Reshaping a minibinder against phosphoglycerate mutase

A phenylalanine on a loop of phosphoglycerate mutase from Bacillota marks the site considered here. Around it lie an aspartate, a lysine, a tyrosine and several aliphatic side chains, and facing it is a three-helix minibinder of 71 residues.

Target sequence: MKLYVIRHGNTDSNRLDIYNGKLLDEDINNIGIKQAQEASKKIKNLNLDLIICSPLLRTRHTCDIINSNKIKVIYDDRIEERNCGVLTNTKIDNFYYTEYWNYYSKVKIDNLETVPELFKRVNLFLDEIKKKYSGQNILLVTHGGVARAIHFYFNELPEDGQVEKYLPDNCEIREYSFN

Starting binder: GRRRNSEDNTDDIEEFIADMSKDGKIRFIIEEIILLIKILEENIGNPDFAEAAIRRIRALIRLLIRVIQEQ

This is the structural model for those sequences.
Amino acid sequence: MKLYVIRHGNTDSNRLDIYNGKLLDEDINNIGIKQAQEASKKIKNLNLDLIICSPLLRTRHTCDIINSNKIKVIYDDRIEERNCGVLTNTKIDNFYYTEYWNYYSKVKIDNLETVPELFKRVNLFLDEIKKKYSGQNILLVTHGGVARAIHFYFNELPEDGQVEKYLPDNCEIREYSFN
Amino acid sequence: GRRRNSEDNTDDIEEFIADMSKDGKIRFIIEEIILLIKILEENIGNPDFAEAAIRRIRALIRLLIRVIQEQ
Repeated sequence: MKLYVIRHGNTDSNRLDIYNGKLLDEDINNIGIKQAQEASKKIKNLNLDLIICSPLLRTRHTCDIINSNKIKVIYDDRIEERNCGVLTNTKIDNFYYTEYWNYYSKVKIDNLETVPELFKRVNLFLDEIKKKYSGQNILLVTHGGVARAIHFYFNELPEDGQVEKYLPDNCEIREYSFN
Repeated sequence: GRRRNSEDNTDDIEEFIADMSKDGKIRFIIEEIILLIKILEENIGNPDFAEAAIRRIRALIRLLIRVIQEQ
């Protein structure tokens, strides 16, 4: 069973270093459209059985562009982006960005989904699809934060809990195998 | 990835606001200070982080004063 993961195409929030998250339902920009068109060339050769897409606009639009083979698409809100809470639509400030992406951080931010909370919902989703779609090749169309969570489902968490640097590029495709 | 900056260093914010009007800069910096005060309030029980947040707020106040005084 192969699992492929793609991060949605570029958005203006990505370009401007603004927190987007679950609550900002922004679309991809013209760069993001081009990225998705290039990724489509790779996607059509992957022998996919199913696409599972985040229901946010930026992931839906990316999915529509990359799905030239008309693979069945289902939507699952467990792979929506991290809820940034009060940080939504604010400029990323390096002062607390390291704490923001630390699994062990004790810093409280109003309405923020913590890294452990994000990882928990993604891990439950991955456990479910492993059982439900055994033997199938699946593409997830999702977000940078969820892509970090998926990476650490298959790989050991760093001892210091720092997961900031495991962000894929927009429309980067990662591959994993369930065992 | 992003690295943690010194609490006194406002270069990233100054670059972000560089092309804004004077009023736009003032509004943005005030909104950043308000956000940090909310975060500080939730983290009073974390003294190291609270001290860092207070230093950051002071740095933003200094930047605000400098922007207000621009010709």

No binding was measured, and every structure and outcome below is a computed prediction. Each variant is built from the best design so far, called the reference, and compared with it. Swaps are always in the binder, and the residues they touch are the target's.

Variant 1. Arg4 to Val changes a loop residue with no steady contact, and Glu32 to His replaces a carboxylate on helix 2 that lies close to the target's Asp93. Predicted binding improves greatly, and this variant becomes the reference. His32 packs on Asp93 and hydrogen-bonds to it, Val4 stays clear of the target, and the binder's Leu36 loses contact with Phe95. Trading charge repulsion for a hydrogen bond is the likely benefit, although the two swaps are not tested apart.

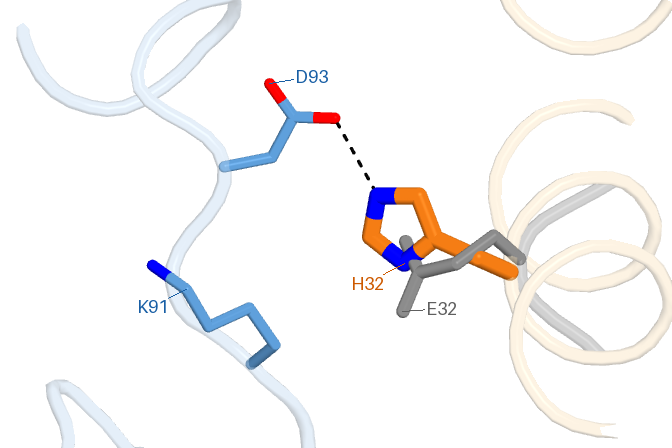
Glu32 to His beside the target's Lys91 and Asp93, with the old side chain in gray, the new one in orange and target residues in blue. Throughout, dashed lines are the polar contacts of just the one model drawn; the description keeps to bonds found in a majority of the models.

Variant 2. The swaps are Arg2 to Asp, Phe16 to Trp and Glu42 to Asp. Arg2 has no steady partner, while Phe16, on helix 1, rests on the target's Ile18 and Lys91. Glu42, on helix 2, packs against Asp110 and hydrogen-bonds to its backbone despite their like charges. This variant is predicted to be a weaker binder than the reference. Asp2 finds no partner, Trp16 adds contact with the target's Leu16, and Asp42 only grazes Lys108 and Asp110. The shorter acid keeps the charge but loses the hydrogen bond, which may contribute.

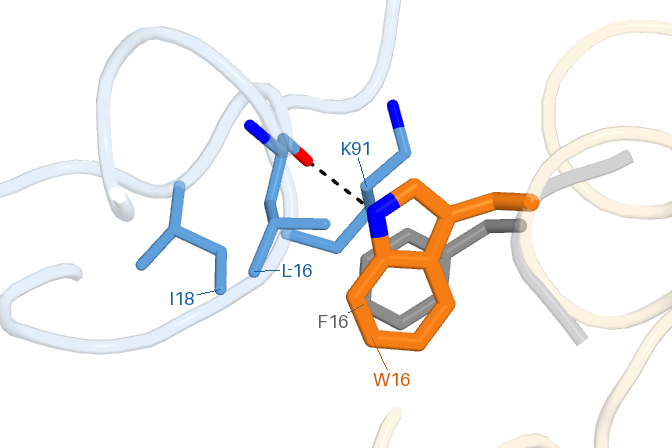
Phe16 to Trp with the target's Leu16, Ile18 and Lys91.

Variant 3. Arg3 to Asn alters a loop residue without steady contacts, Ile13 to Gln a helix 1 residue that brushes Lys91, and Glu42 to Leu the partner of Asp110. Computed affinity falls far below that of the reference. The binder adopts a different pose, in which Gln13 hydrogen-bonds to the backbone of Val86 and Thr88 and packs on Thr90, while Leu42 meets Glu99. These new contacts evidently do not make up for the original arrangement.

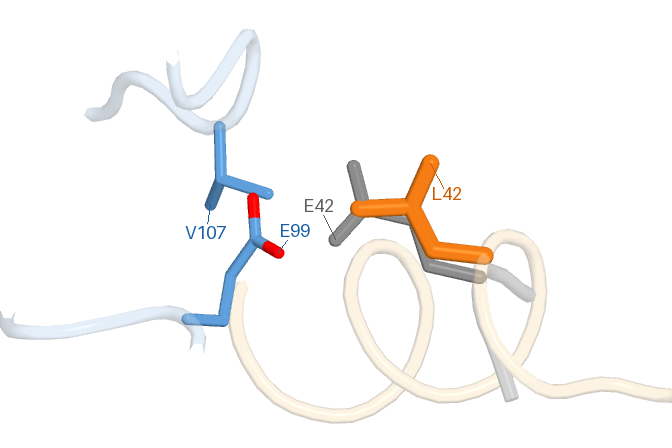
Glu42 to Leu with the target's Glu99 and Val107, the old binder superimposed on the new pose.

Variant 4. Three swaps fall on helix 2: Phe28 to Tyr, Leu35 to Phe and Glu42 to His. Phe28 packs on Lys91, Leu35 sits against Val86, Leu87 and Thr90, and Glu42 holds Asp110. Modelled binding suffers. Tyr28 and His42 make only glancing contacts, and Phe35 keeps Val86 and Leu87 but loses Thr90. A flat ring may fit this patch less well than branched leucine, though all three positions give up contact.

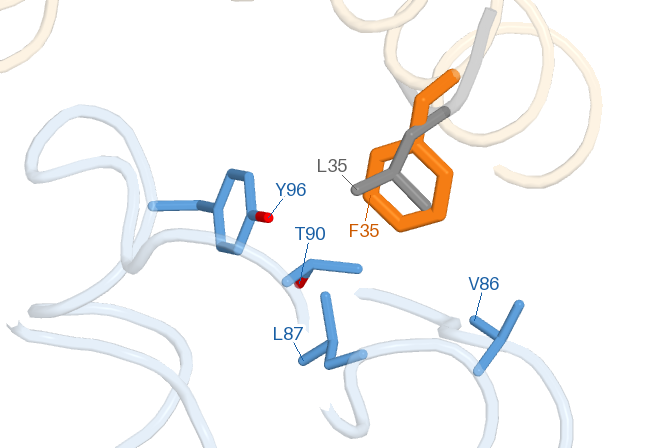
Leu35 to Phe with the target's Val86, Leu87, Thr90 and Tyr96.

Variant 5. Phe16 to Tyr, Phe28 to Leu and Phe49 to Tyr replace three phenylalanines. The first two touch Lys91, with Phe16 also on Ile18, and Phe49 lies on helix 3 against Phe95, Tyr96 and Val107. The variant is expected to bind far more weakly than the reference. It cannot be placed on the target with confidence, so its contacts are unknown. A hydroxyl at position 49 could be costly among those largely nonpolar neighbors, but this is conjecture.

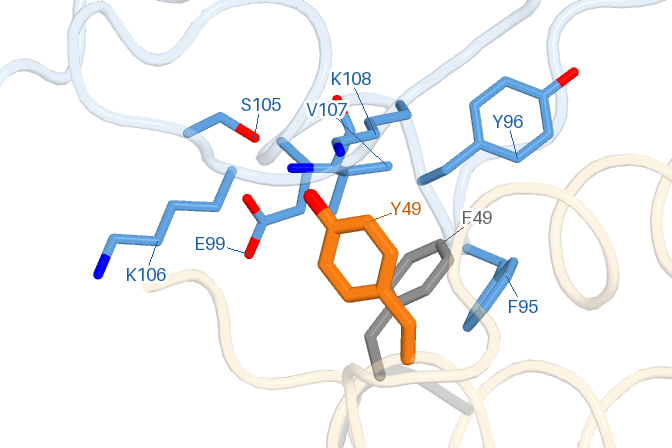
Phe49 to Tyr, overlaid on the earlier pose, with the target's Phe95, Tyr96, Glu99 and Ser105 through Lys108.

Variant 6. Gly1 to Ile changes the free amino terminus, Glu42 to Asn the contact with Asp110, and Arg56 to Met a helix 3 residue that forms a salt bridge with Asp93 and packs on Phe95. Predicted affinity is greatly diminished. Again no reliable pose emerges. Methionine cannot pair with a carboxylate, so the missing salt bridge is a plausible cause.

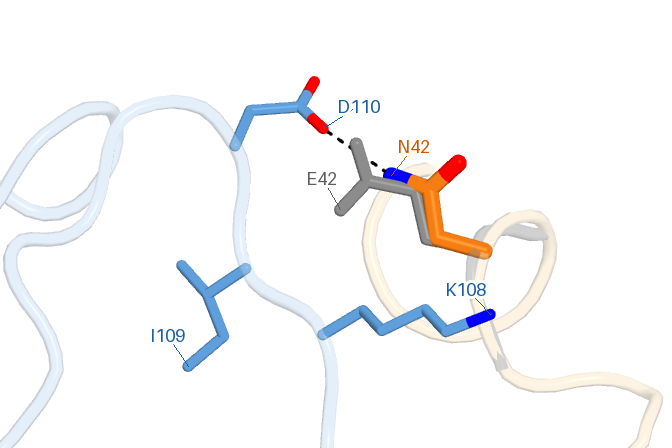
Glu42 to Asn with the target's Lys108, Ile109 and Asp110.

Variant 7. Phe28 to Thr and Glu42 to Ala shorten the side chains that touch Lys91 and Asp110, respectively. Computed binding is essentially unaffected, and the reference stays. Thr28 has no steady contact, and Ala42 just reaches Lys108. Neither original contact seems essential. At position 42, relief from charge repulsion may offset the lost hydrogen bond, which also cautions against blaming that bond alone for earlier losses.

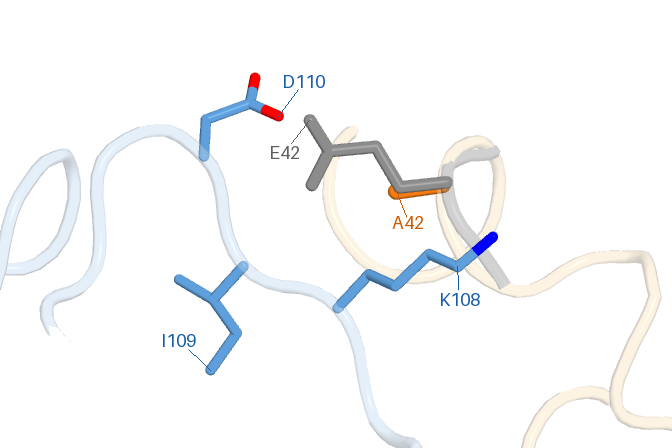
Glu42 to Ala with the target's Lys108, Ile109 and Asp110.

Variant 8. Arg2 to Val, at a position without steady contacts, accompanies Leu35 to His and Leu36 to Met. Leu35 covers Val86, Leu87 and Thr90, and Leu36 packs on Tyr96. The variant is modelled as a much weaker binder than the reference. Val2 remains free, Met36 reaches both Phe95 and Tyr96, and His35 loses Thr90. A polar ring against valine and leucine is a likely liability, since it sheds water without gaining a hydrogen-bond partner.

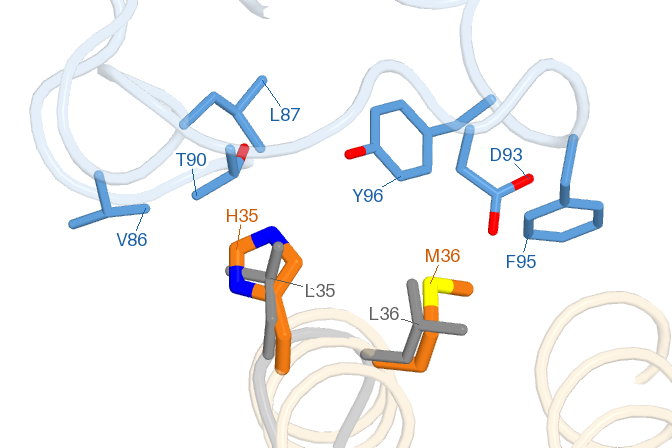
Leu35 to His and Leu36 to Met with the target's Val86, Leu87, Thr90, Asp93, Phe95 and Tyr96.

Variant 9. Glu7 to Ala, in the opening loop, and Ala52 to Gly, on helix 3, trim two residues that pack on Phe95, while Glu42 to Ala trims the partner of Asp110. Predicted affinity improves, and all three swaps pass into a new reference. Ala7 still packs on Phe95, whereas Gly52 merely grazes it and Ala42 grazes Lys108. The unchanged Arg2 now forms a salt bridge with the target's Asp17 and packs on Ile92, though it also approaches the like-charged Lys91. Removing two acids may suit this aspartate-bearing surface and let the loop settle, but no swap earns the credit alone.

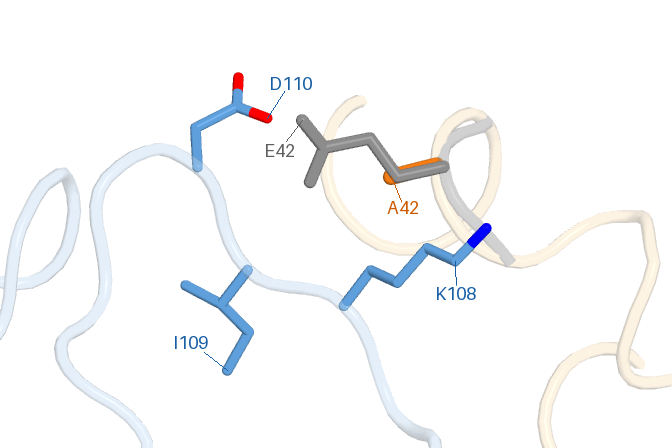
Glu42 to Ala alongside the target's Lys108, Ile109 and Asp110.

Variant 10. Phe28 to Trp enlarges the ring on Lys91, and Arg56 to Ala shortens the residue bridging Asp93 and Phe95. Modelled binding suffers badly. Trp28 and Ala56 still pack on Lys91 and Phe95, but the salt bridge is gone, as is a hydrogen bond from the binder's Arg3 backbone to Asn94. Together with variant 6, this suggests that Asp93 needs its positive partner.

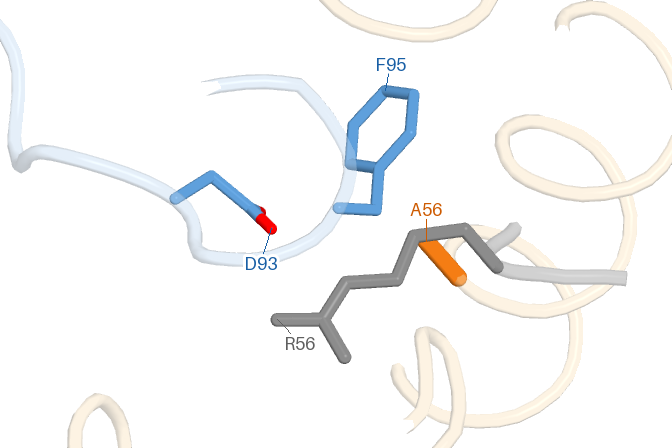
Arg56 to Ala with the target's Asp93 and Phe95.

Variant 11. The swaps are Arg2 to Leu, Ala7 to Trp and Phe16 to Tyr. Arg2 pairs with the target's Asp17, hydrogen-bonds to Asn94 and packs on Ile92 and Tyr97. Ala7 touches Phe95, and Phe16 touches the target's Leu16, Ile18 and Lys91. This variant is predicted to bind more weakly than the reference. Leu2 has no steady partner, Trp7 stays on Phe95, and Tyr16 keeps only Lys91. The binder's Arg3 and Asp12 also lose their hydrogen bonds to Asn94, so a loosened amino-terminal region probably contributes.

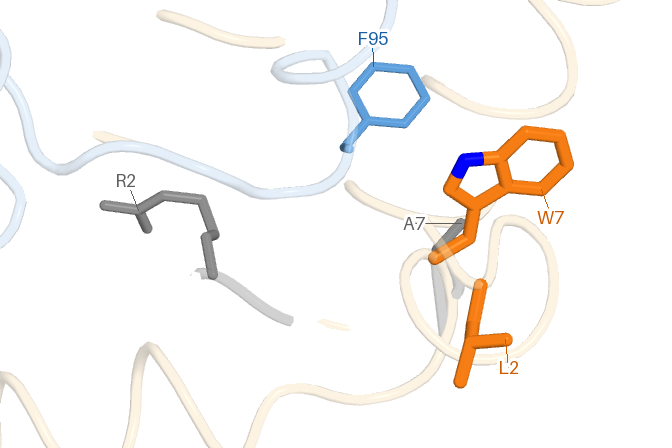
Arg2 to Leu and Ala7 to Trp with the target's Phe95, the old binder superimposed on the new pose.

Variant 12. Phe16 to Met and Leu35 to Gln alter the residues on the Ile18 and Val86 patches, and Asn46 to Glu changes a loop residue that brushes Lys106 and Val107. Computed affinity drops sharply. Met16 loses the target's Leu16, Glu46 packs on Lys106, and Gln35 scarcely touches Val86, Leu87 or Thr90. The Arg3 backbone bond to Asn94 also disappears. As with histidine, a polar side chain at position 35 seems poorly matched to its greasy surroundings.

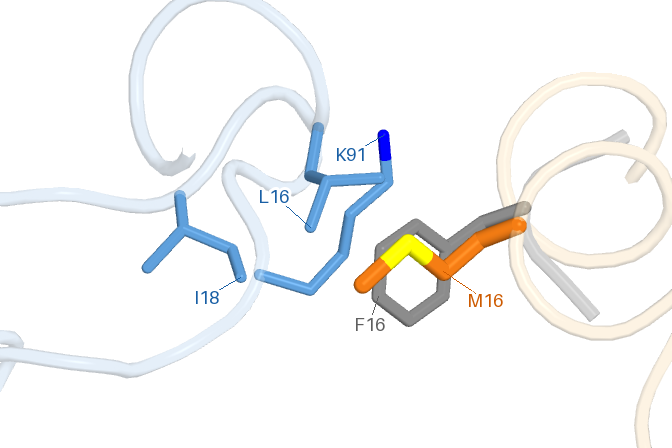
Phe16 to Met with the target's Leu16, Ile18 and Lys91.

Variant 13. Leu36 to Gln and Asn43 to Asp both lie on helix 2. Leu36 packs on Tyr96, and Asn43 packs on Val107 and Lys108 while hydrogen-bonding to the Lys108 backbone. Predicted binding is far poorer, and no dependable pose is found. Glutamine would put an amide against the tyrosine ring, and aspartate lacks the side-chain hydrogen-bond donor of asparagine. Either change could be responsible.

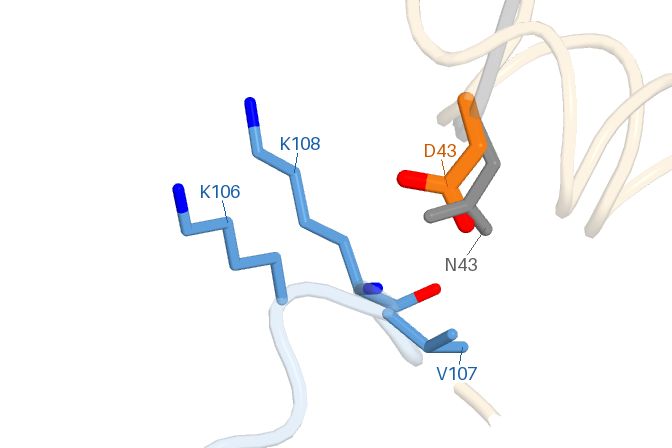
Asn43 to Asp, overlaid on the earlier pose, with the target's Lys106, Val107 and Lys108.

Variant 14. Arg2 to Lys changes the partner of the target's Asp17 and Asn94, and Phe49 to Leu the residue nestled against Phe95, Tyr96, Glu99 and Val107. The variant is expected to be a far weaker binder than the reference. Its placement is too uncertain to read contacts from. Both swaps look conservative, but lysine offers fewer hydrogen-bonding options than arginine, and leucine covers less surface than phenylalanine.

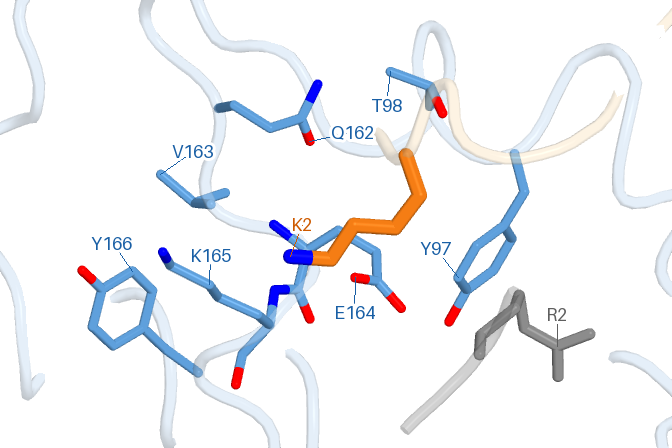
Arg2 to Lys, overlaid on the earlier pose, with the target's Tyr97, Thr98 and Gln162 through Tyr166.

Variant 15. Asp23 to Glu changes a helix 2 residue with no steady contact, Phe28 to Thr the ring on Lys91, and Ala53 to Val a helix 3 residue packed on Phe95. Predicted affinity improves over the reference, and the swaps are kept. Glu23 and Thr28 have no steady partners, Val53 touches Phe95 only lightly, and Ala42 now packs on Lys108. These contacts do not readily explain the gain.

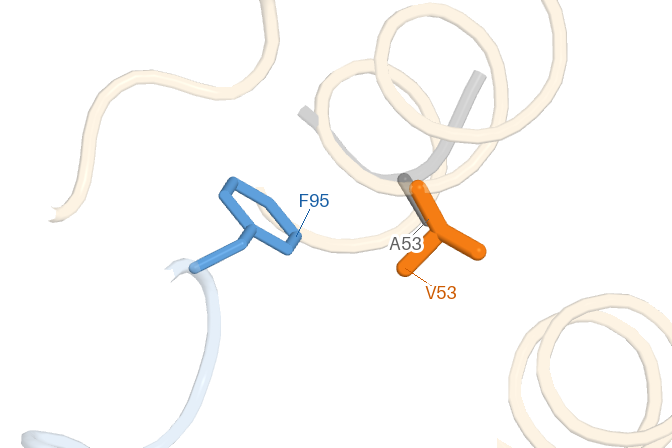
Ala53 to Val with the target's Phe95.

The best design is variant 15, which carries the swaps of variants 1 and 9 as well as its own. It has a confidently modelled interface and is predicted to bind far better than the starting binder.

Final binder: GRRVNSADNTDDIEEFIADMSKEGKIRTIIEHIILLIKILEANIGNPDFAEGVIRRIRALIRLLIRVIQEQ

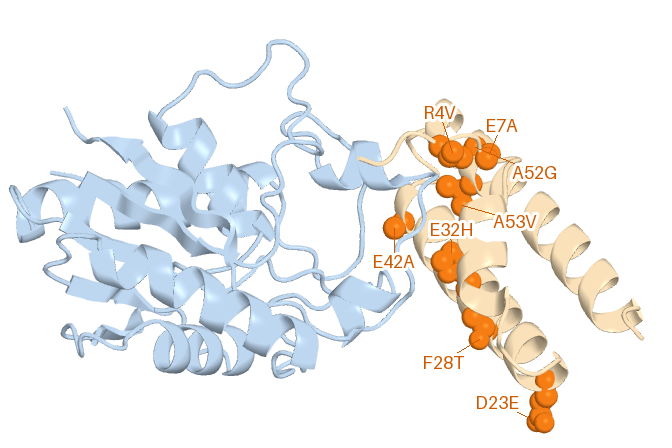
The final complex, with the target in pale blue, the binder in pale orange and side chains that differ from the start as orange spheres.

Because every variant combines swaps, the lessons for single positions are inferences. The predictions favor a binder that meets the target's Asp93 with histidine at position 32 and arginine at 56, the latter also lying on Phe95. They favor nonpolar packing from Leu35 on Val86, Leu87 and Thr90, from Leu36 and Ile39 on Tyr96, from Phe49 on Tyr96 and Val107, and from Phe16 on Ile18 and Lys91. At the edges, the binder's Asn43 bonds to the Lys108 backbone, and its Arg2 reaches the target's Asp17 and Asn94. Small side chains suffice at positions 7, 28 and 42. The changes to avoid are an acid at position 32, loss of the charge at 56, polar or aromatic replacements for Leu35, and even close substitutes for Phe16 or Phe49.